# Designing a nanobody against a DUF4332 domain-containing protein

The target is a DUF4332 domain-containing protein from Candidatus Lokiarchaeota archaeon.

Target sequence: MEIIKYLGDLLAEKLDIKPAAARGLLKLGIMDRFGPFKVLNQLNFNDYKEVIQHEVKNRLELLEISNIEAIIEWLINSLVENQSIITLGEV

Starting nanobody, numbered sequentially along its chain: QVQLVESGGGLVQTGGSLRLSCAASGRTFDIRYMGWFRQAPGKEREFVSSISSNGVVTFYANSVKGRFTISRDNAKNTVYLQMNSLKAEDTAVYYCAAVSDPDLPIRREEQYDYWGQGTQVTVSS

Backbone model:
Amino acid sequence: MEIIKYLGDLLAEKLDIKPAAARGLLKLGIMDRFGPFKVLNQLNFNDYKEVIQHEVKNRLELLEISNIEAIIEWLINSLVENQSIITLGEV
Amino acid sequence: QVQLVESGGGLVQTGGSLRLSCAASGRTFDIRYMGWFRQAPGKEREFVSSISSNGVVTFYANSVKGRFTISRDNAKNTVYLQMNSLKAEDTAVYYCAAVSDPDLPIRREEQYDYWGQGTQVTVSS
């Protein structure tokens, strides 16, 4: 759950929307990839990277948002740069 | 309260260009998206384009995509709509609008809290 909050806050900042709405978009991307019954705390870093690169990207495309590639790249870079902080919070 | 003032409308020939401006004043701190709607005579007001306050996200109606470009200058609290390759169908009153609490996508008229008075754009053939 800490990863979803972290990514949701970053996405909300870039999209200029409420954090709850951005977390909802991320959860929809997770559901698109793993289905509606996947337990979220079982996702690893690679799962989140794949969801961002594919399912979240697809959702942004359906919303016709501009600059999607830059947003996705920034989000991935932020996740990787802070991986140690997030992993410590998960332990 | 927020006031929106449009400018830059006028008469232009088919294929020509215009640039609309929308200056925001008042309590603009809370504005998260600004955009443009238009209303042709006898028609409902329709979405044209919108842009986030940080400038990262834009939306366009399919009818204007590739021809219109939205941008902003946050130092001036001003949003611009560059309209190229204008067609007779683009003739309308253009309204600037703003929202402080957006839900994506930012296309529906009822999402917008603040509205300008409108500026006329007329495209002659």
């Amino acid at each position: 759950m800490e990863i979803i909050k972290y990514l949701g806050d970053l996405l909300a900042e870039k999209l200029d929307i409420k954090p709850a709405a951005a977390r909802g978009l991320l959860k929809l991307g997770i559901m698109d990839r793993f289905g509606p019954f996947k337990v979220l705390n079982q996702l690893n870093f690679n799962d989140y990277k794949e969801v961002i690169q594919h399912e979240v990207k697809n959702r942004l495309e359906l919303l016709e948002i501009s600059n999607i590639e830059a947003i996705i790249e920034w989000l991935i870079n932020s996740l990787v740069e802070n991986q140690s902080i997030i992993t410590l919070g998960e332990v | 309260q927020v006031q929106l003032v449009e400018s830059g409308g006028g008469l232009v020939q088919t294929g020509g260009s215009l640039r609309l401006s929308c200056a925001a004043s008042g309590r603009t701190f809370d504005i998260r998206y600004m955009g443009w709607f238009r209303q042709a005579p006898g028609k409902e007001r329709e979405f044209v384009s919108s842009i986030s306050s940080n400038g990262v996200v834009t939306f366009y109606a399919n009818s204007v995509k590739g021809r219109f470009t939205i941008s902003r200058d946050n130092a001036k609290n001003t949003v611009y709509l560059q309209m190229n390759s204008l067609k007779a169908e683009d003739t309308a009153v253009y309204y600037c609008a703003a929202v402080s609490d957006p839900d994506l996508p930012i296309r529906r008229e009822e999402q917008y809290d603040y509205w300008g008075q409108g500026t006329q754009v007329t495209v002659s053939s």

Every structure and binding effect described here is predicted by computation rather than measured.

## CDR1, CDR2 and their surroundings

The first variant combines Y33L and N54R. In the starting nanobody, Y33 of CDR1 hydrogen-bonds to the backbone of target L15 and rests against target D16, while N54 of CDR2 hydrogen-bonds to the backbone of target E13 and K14. The variant is a poorer predicted binder, with no reliable binding geometry. Leucine lacks the tyrosine hydroxyl and arginine is much longer than asparagine, so either edit could disrupt these backbone bonds. The starting design remains the current lead.

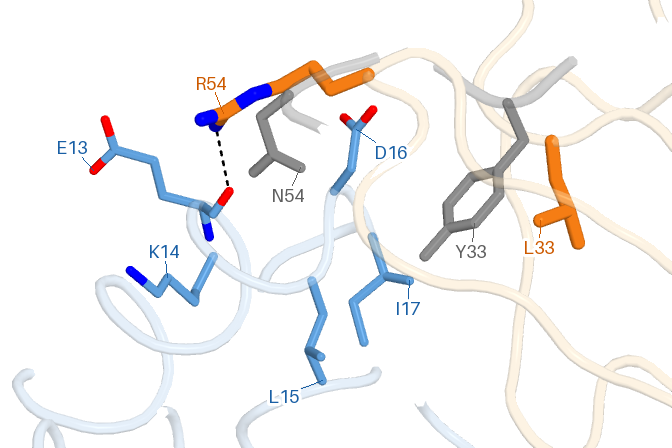
N54R and Y33L near target residues E13 to I17, with old side chains gray, new ones orange and target residues blue. Only one of the repeated predictions is pictured each time, with dashes for its possible hydrogen bonds; the text follows the consensus of the predictions, so the two can differ.

Next come G55E in CDR2 and R108S in CDR3, where neither original residue keeps steady contact with the target. The modelled interaction gets stronger, and both edits pass into the current lead. The new side chains also stay off the target, but other contacts shift. Binder P102 gains a backbone-to-backbone hydrogen bond with target K18, and binder D103 settles against the same lysine. Binder T58 loses its backbone-to-backbone bond with target S66, while binder L104 and P105 leave target L15 and L63, respectively. The benefit is presumably indirect, and the contacts do not reveal which edit supplies it.

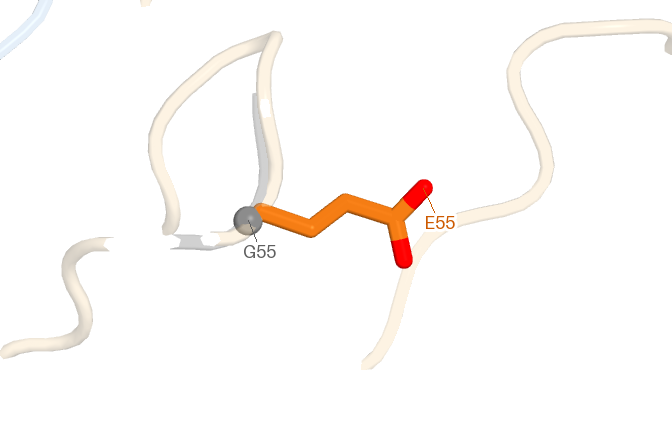
G55E, with no target residue near enough to be drawn.

V56Q is paired with P102M. Binder V56 lies against target I71 and hydrogen-bonds through its backbone to target S66 and N67, and P102 makes the backbone bond to target K18. The pair is predicted to impair binding severely, and no dependable complex emerges. Glutamine may suit the greasy I71 poorly, or removing proline may loosen CDR3.

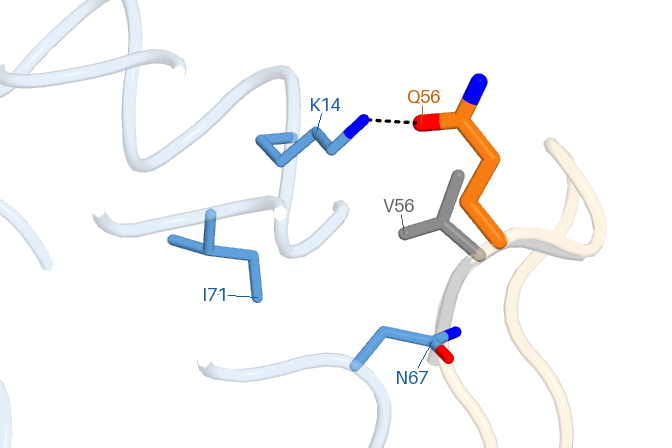
V56Q beside target K14, N67 and I71.

Y33T alone replaces the tyrosine that touches target L15 and D16. The result is a large predicted loss, with the nanobody's placement uncertain. Threonine keeps a hydroxyl but holds it close to the main chain, probably too far from the L15 backbone, and it has no ring to lay against D16.

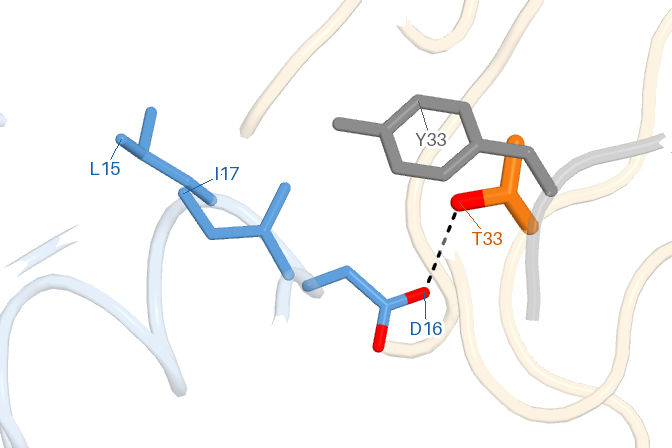
Y33T next to target L15, D16 and I17.

R32S and S52H edit two binder residues that sit against target D16, with R32 also forming a salt bridge to it. This variant is a much poorer predicted binder and yields no trustworthy pose. Serine at 32 gives up the charge pair, while histidine at 52 may crowd a space that fits serine.

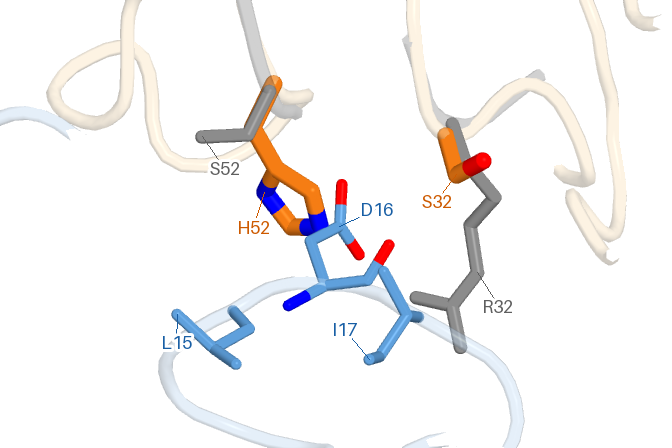
S52H and R32S near target L15, D16 and I17, with the variant overlaid on the earlier design's pose.

Another variant joins Y33H, N54M and F59Y. Binder Y33 and N54 bond to the target backbone from E13 to L15, and F59 of CDR2 covers target E64 and I65. The modelled interaction gets far weaker, leaving no clear arrangement to inspect. Histidine has less reach than tyrosine, methionine cannot reproduce the amide's hydrogen bonds, and position 59 gains a hydroxyl beside a hydrophobic contact. Any of these could contribute.

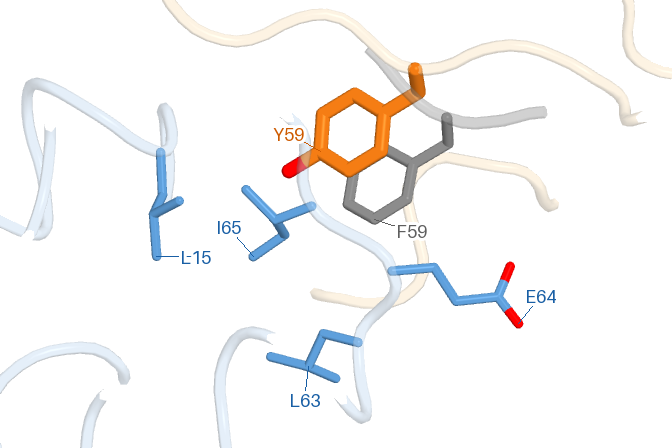
F59Y alongside target L15, L63, E64 and I65.

## CDR3 and the charged residues of the target

F59Y appears again, now with D101S and R107D. Besides the F59 contact with target E64 and I65, this involves two CDR3 salt bridges: binder D101 to target K18, and binder R107 to target E64. The combination is predicted to diminish binding sharply, and its docking is unresolved. It removes both charge pairs and could put an acid opposite E64. That is a plausible explanation, although F59Y is never tested alone.

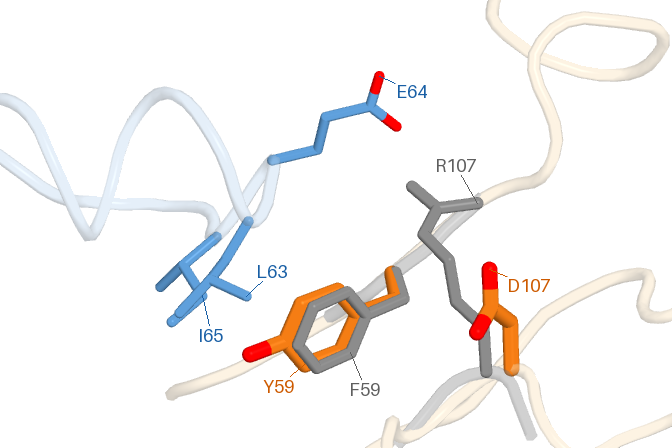
F59Y and R107D near target L63, E64 and I65, with the variant placed on the earlier design's pose.

Y33K and L104Q change the tyrosine at target L15 and D16 and a CDR3 leucine that leans on target I17. A large predicted loss follows, without a credible bound structure. Lysine could in principle pair with D16, but a flexible chain is probably a poor substitute for a ring with a fixed hydroxyl. Glutamine also makes a hydrophobic contact polar.

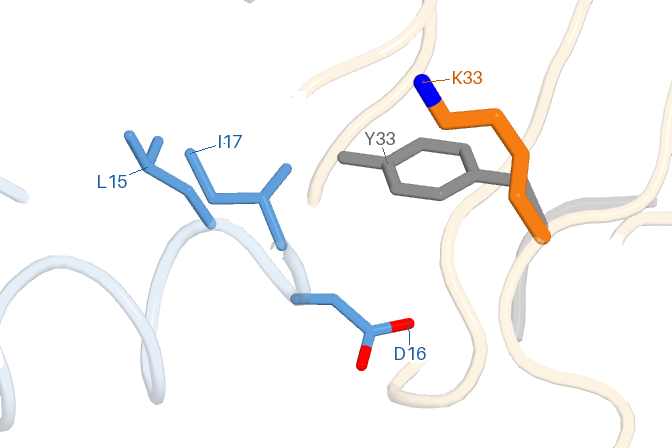
Y33K near target L15, D16 and I17, with the variant superposed on the earlier design's pose.

P102R and R107M both lie in CDR3, where P102 bonds to the backbone of target K18 and R107 pairs with target E64. Together they are predicted to impair binding greatly, and the pose is uncertain. Methionine cannot form the salt bridge, and arginine at 102 trades a rigid residue for a positive charge near the target's lysine.

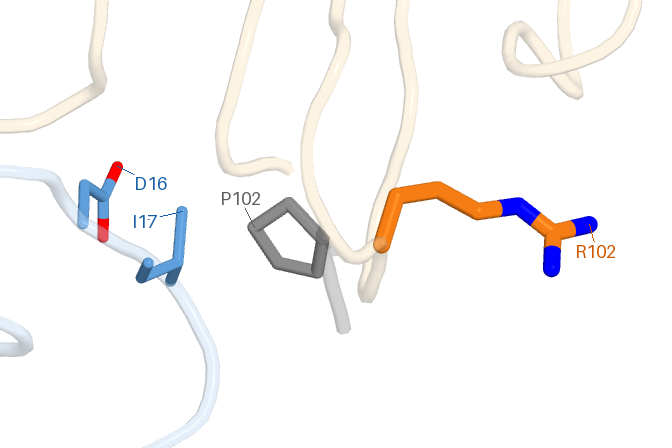
P102R beside target D16 and I17.

R32W by itself replaces the CDR1 arginine that lies against target D16 and pairs with its charge. The modelled interaction gets much weaker, and no convincing complex remains. Tryptophan offers plenty of surface but no positive charge. With the earlier R32S variant in mind, this suggests that the salt bridge matters more than bulk.

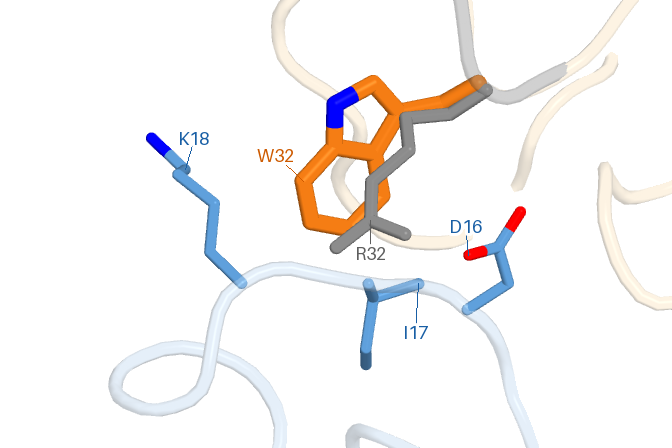
R32W with target D16, I17 and K18.

E55G, which restores the original glycine, comes with V99A and D103S in CDR3. Binder E55 and V99 have no stable target contact, whereas D103 now touches target K18 and forms a salt bridge with it. This variant is a poorer predicted binder. S103 only grazes target I17, K18 and A21, and binder N54 gains a backbone hydrogen bond to target D16. The lost bridge is one candidate cause, but the other two edits could equally act through loop shape.

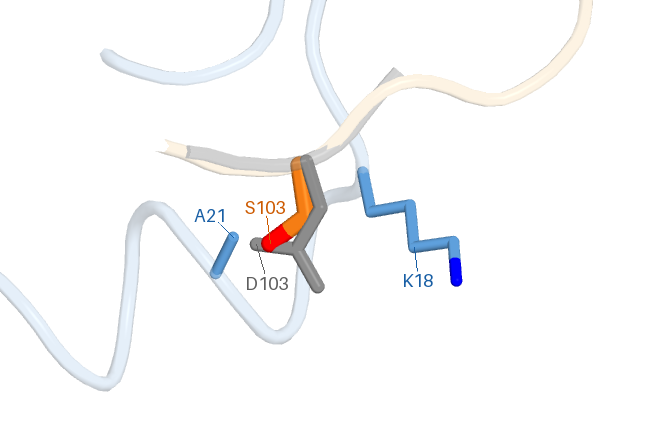
D103S near target K18 and A21.

S52H returns, this time with R107K. Binder S52 sits against target D16, and R107 bridges to target E64. The outcome is a large predicted loss with no well-defined binding mode. Lysine preserves the charge, though not the reach or bonding geometry of arginine. Both variants carrying S52H fare badly, which suggests crowding at 52 without proving it.

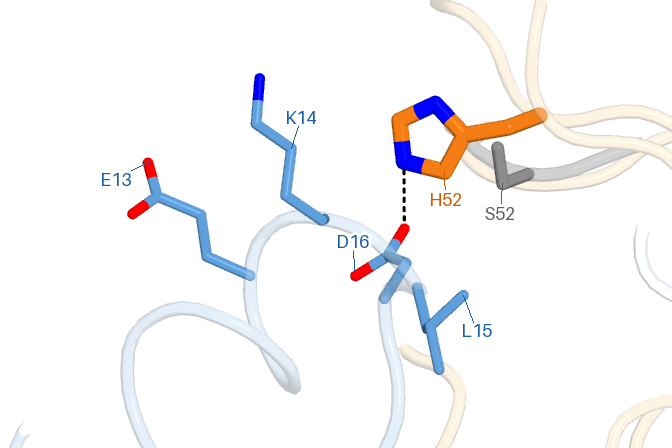
S52H with target E13, K14, L15 and D16.

R32Q, Y33W and D101N alter the binder's salt bridge to target D16, its hydrogen bond to target L15 and its salt bridge to target K18, respectively. The trio is predicted to diminish binding drastically, and the nanobody has no reliable position. The two amides stay polar but lose their charges, and tryptophan stays aromatic but loses the hydroxyl. Family resemblance between side chains may not be enough here.

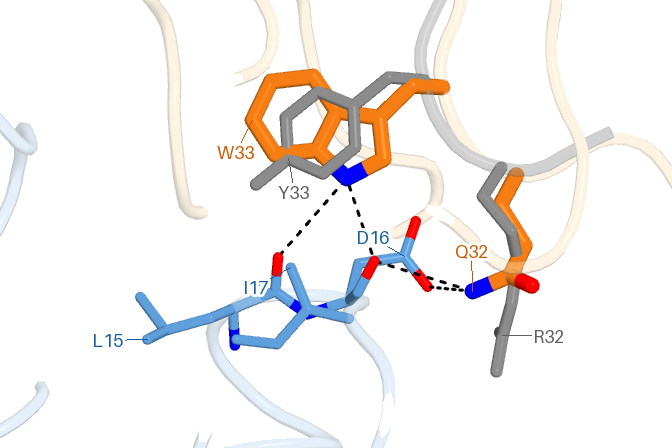
Y33W and R32Q beside target L15, D16 and I17.

## Positions facing target K18, E64 and I65

D103I alone replaces the CDR3 aspartate that touches target K18 and pairs with its charge. It is predicted to boost binding and joins the current lead. I103 makes no steady target contact, binder L104 regains target L15, and binder P102 loses its backbone bond to target K18. The contacts do not fully explain the result, though a branched hydrophobic residue may help position the loop. This salt bridge is evidently dispensable in the model, so its loss alone is an unlikely explanation for the D103S variant.

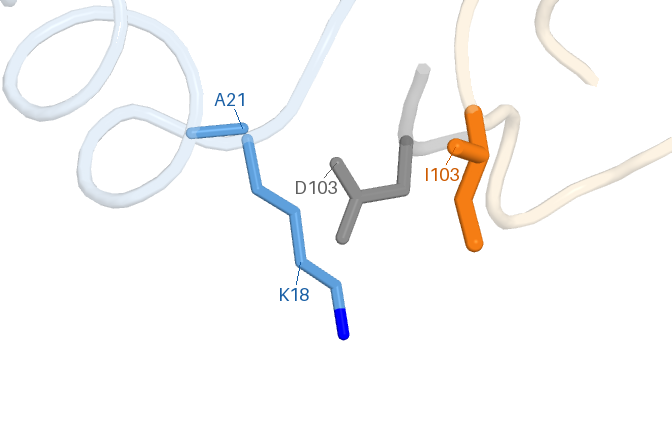
D103I near target K18 and A21.

F59K replaces the binder ring that covers target E64 and I65. This is a far poorer predicted binder, and its placement cannot be trusted. Although lysine might seem a good partner for E64, it probably sacrifices hydrophobic contact with I65 and brings a charge against that nonpolar side chain.

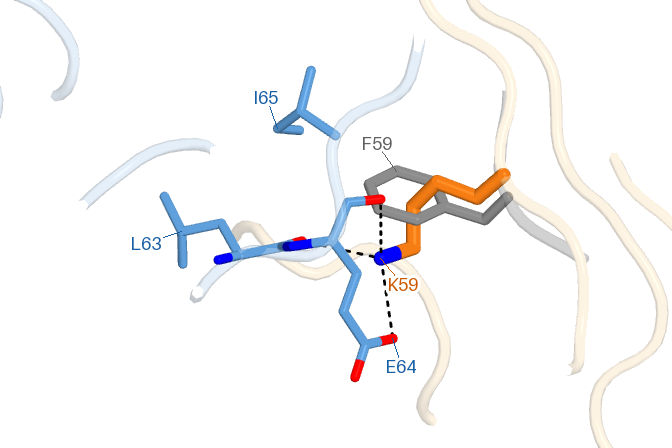
F59K beside target L63, E64 and I65.

F59I comes with I106L and E109P in CDR3. Binder F59 touches target E64 and I65, while I106 and E109 have no lasting target contact. The variant is predicted to improve binding, and all three edits are kept. I59 touches only target I65, and L106 and P109 remain off the interface. Binder T58 recovers its backbone-to-backbone bond with target S66, and the binder's framework K65 gains a salt bridge to target E64. Isoleucine may preserve the hydrophobic contact while freeing room around E64, and proline may stiffen CDR3, but their contributions cannot be separated.

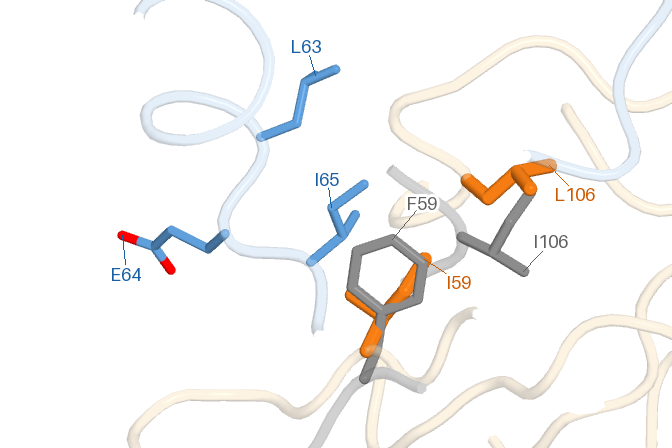
F59I and I106L with target L63, E64 and I65.

## The complete interface

The best design overall carries G55E, F59I, D103I, I106L, R108S and E109P. It is a far better predicted binder than the starting nanobody, and its interface is modelled with confidence. In this complex, binder I103 does rest against target K18 and A21.

Final sequence: QVQLVESGGGLVQTGGSLRLSCAASGRTFDIRYMGWFRQAPGKEREFVSSISSNEVVTIYANSVKGRFTISRDNAKNTVYLQMNSLKAEDTAVYYCAAVSDPILPLRSPEQYDYWGQGTQVTVSS

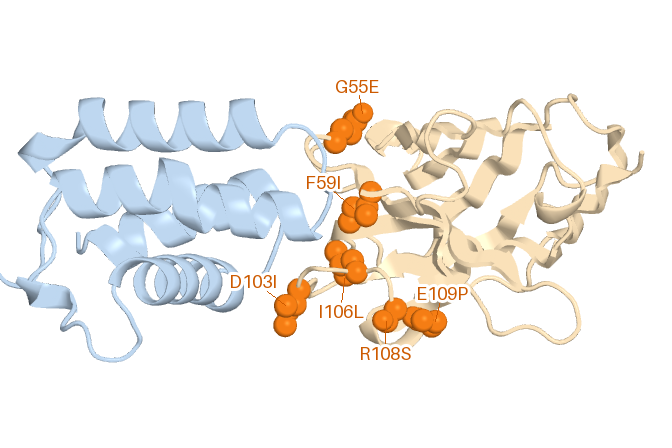
The whole final complex, with the target pale blue, the binder pale orange and side chains that differ from the start as orange spheres.

## What this target wants from a binder

The predictions favor a precise polar fit around target E13 to D16. Binder R32 supplies a positive charge for D16, and Y33 supplies a ring and a hydrogen bond to the L15 backbone. Single edits support both choices. Small polar S52, S53 and N54 complete this patch, though none is tested in isolation.

Along target E64 to N67, the predictions favor backbone hydrogen bonds from binder V56 and T58, nonpolar side chains at 57 and 59 against target I65, and positive charges from binder R107 and K65 for target E64. Binder V56 also covers target I71.

In CDR3, the favored design keeps D101 and P102 at target K18, and L104 against target I17 and L63, although the evidence for these comes from combined edits. At 103, isoleucine is preferred to aspartate.

The models argue against replacing R32 or Y33, against lysine at 59 and, less conclusively, against enlarging S52 or changing R107. Positions outside the contact surface deserve attention, since every predicted gain here comes from editing such residues or making a contact residue aliphatic, while the polar contacts around target D16 stay in place.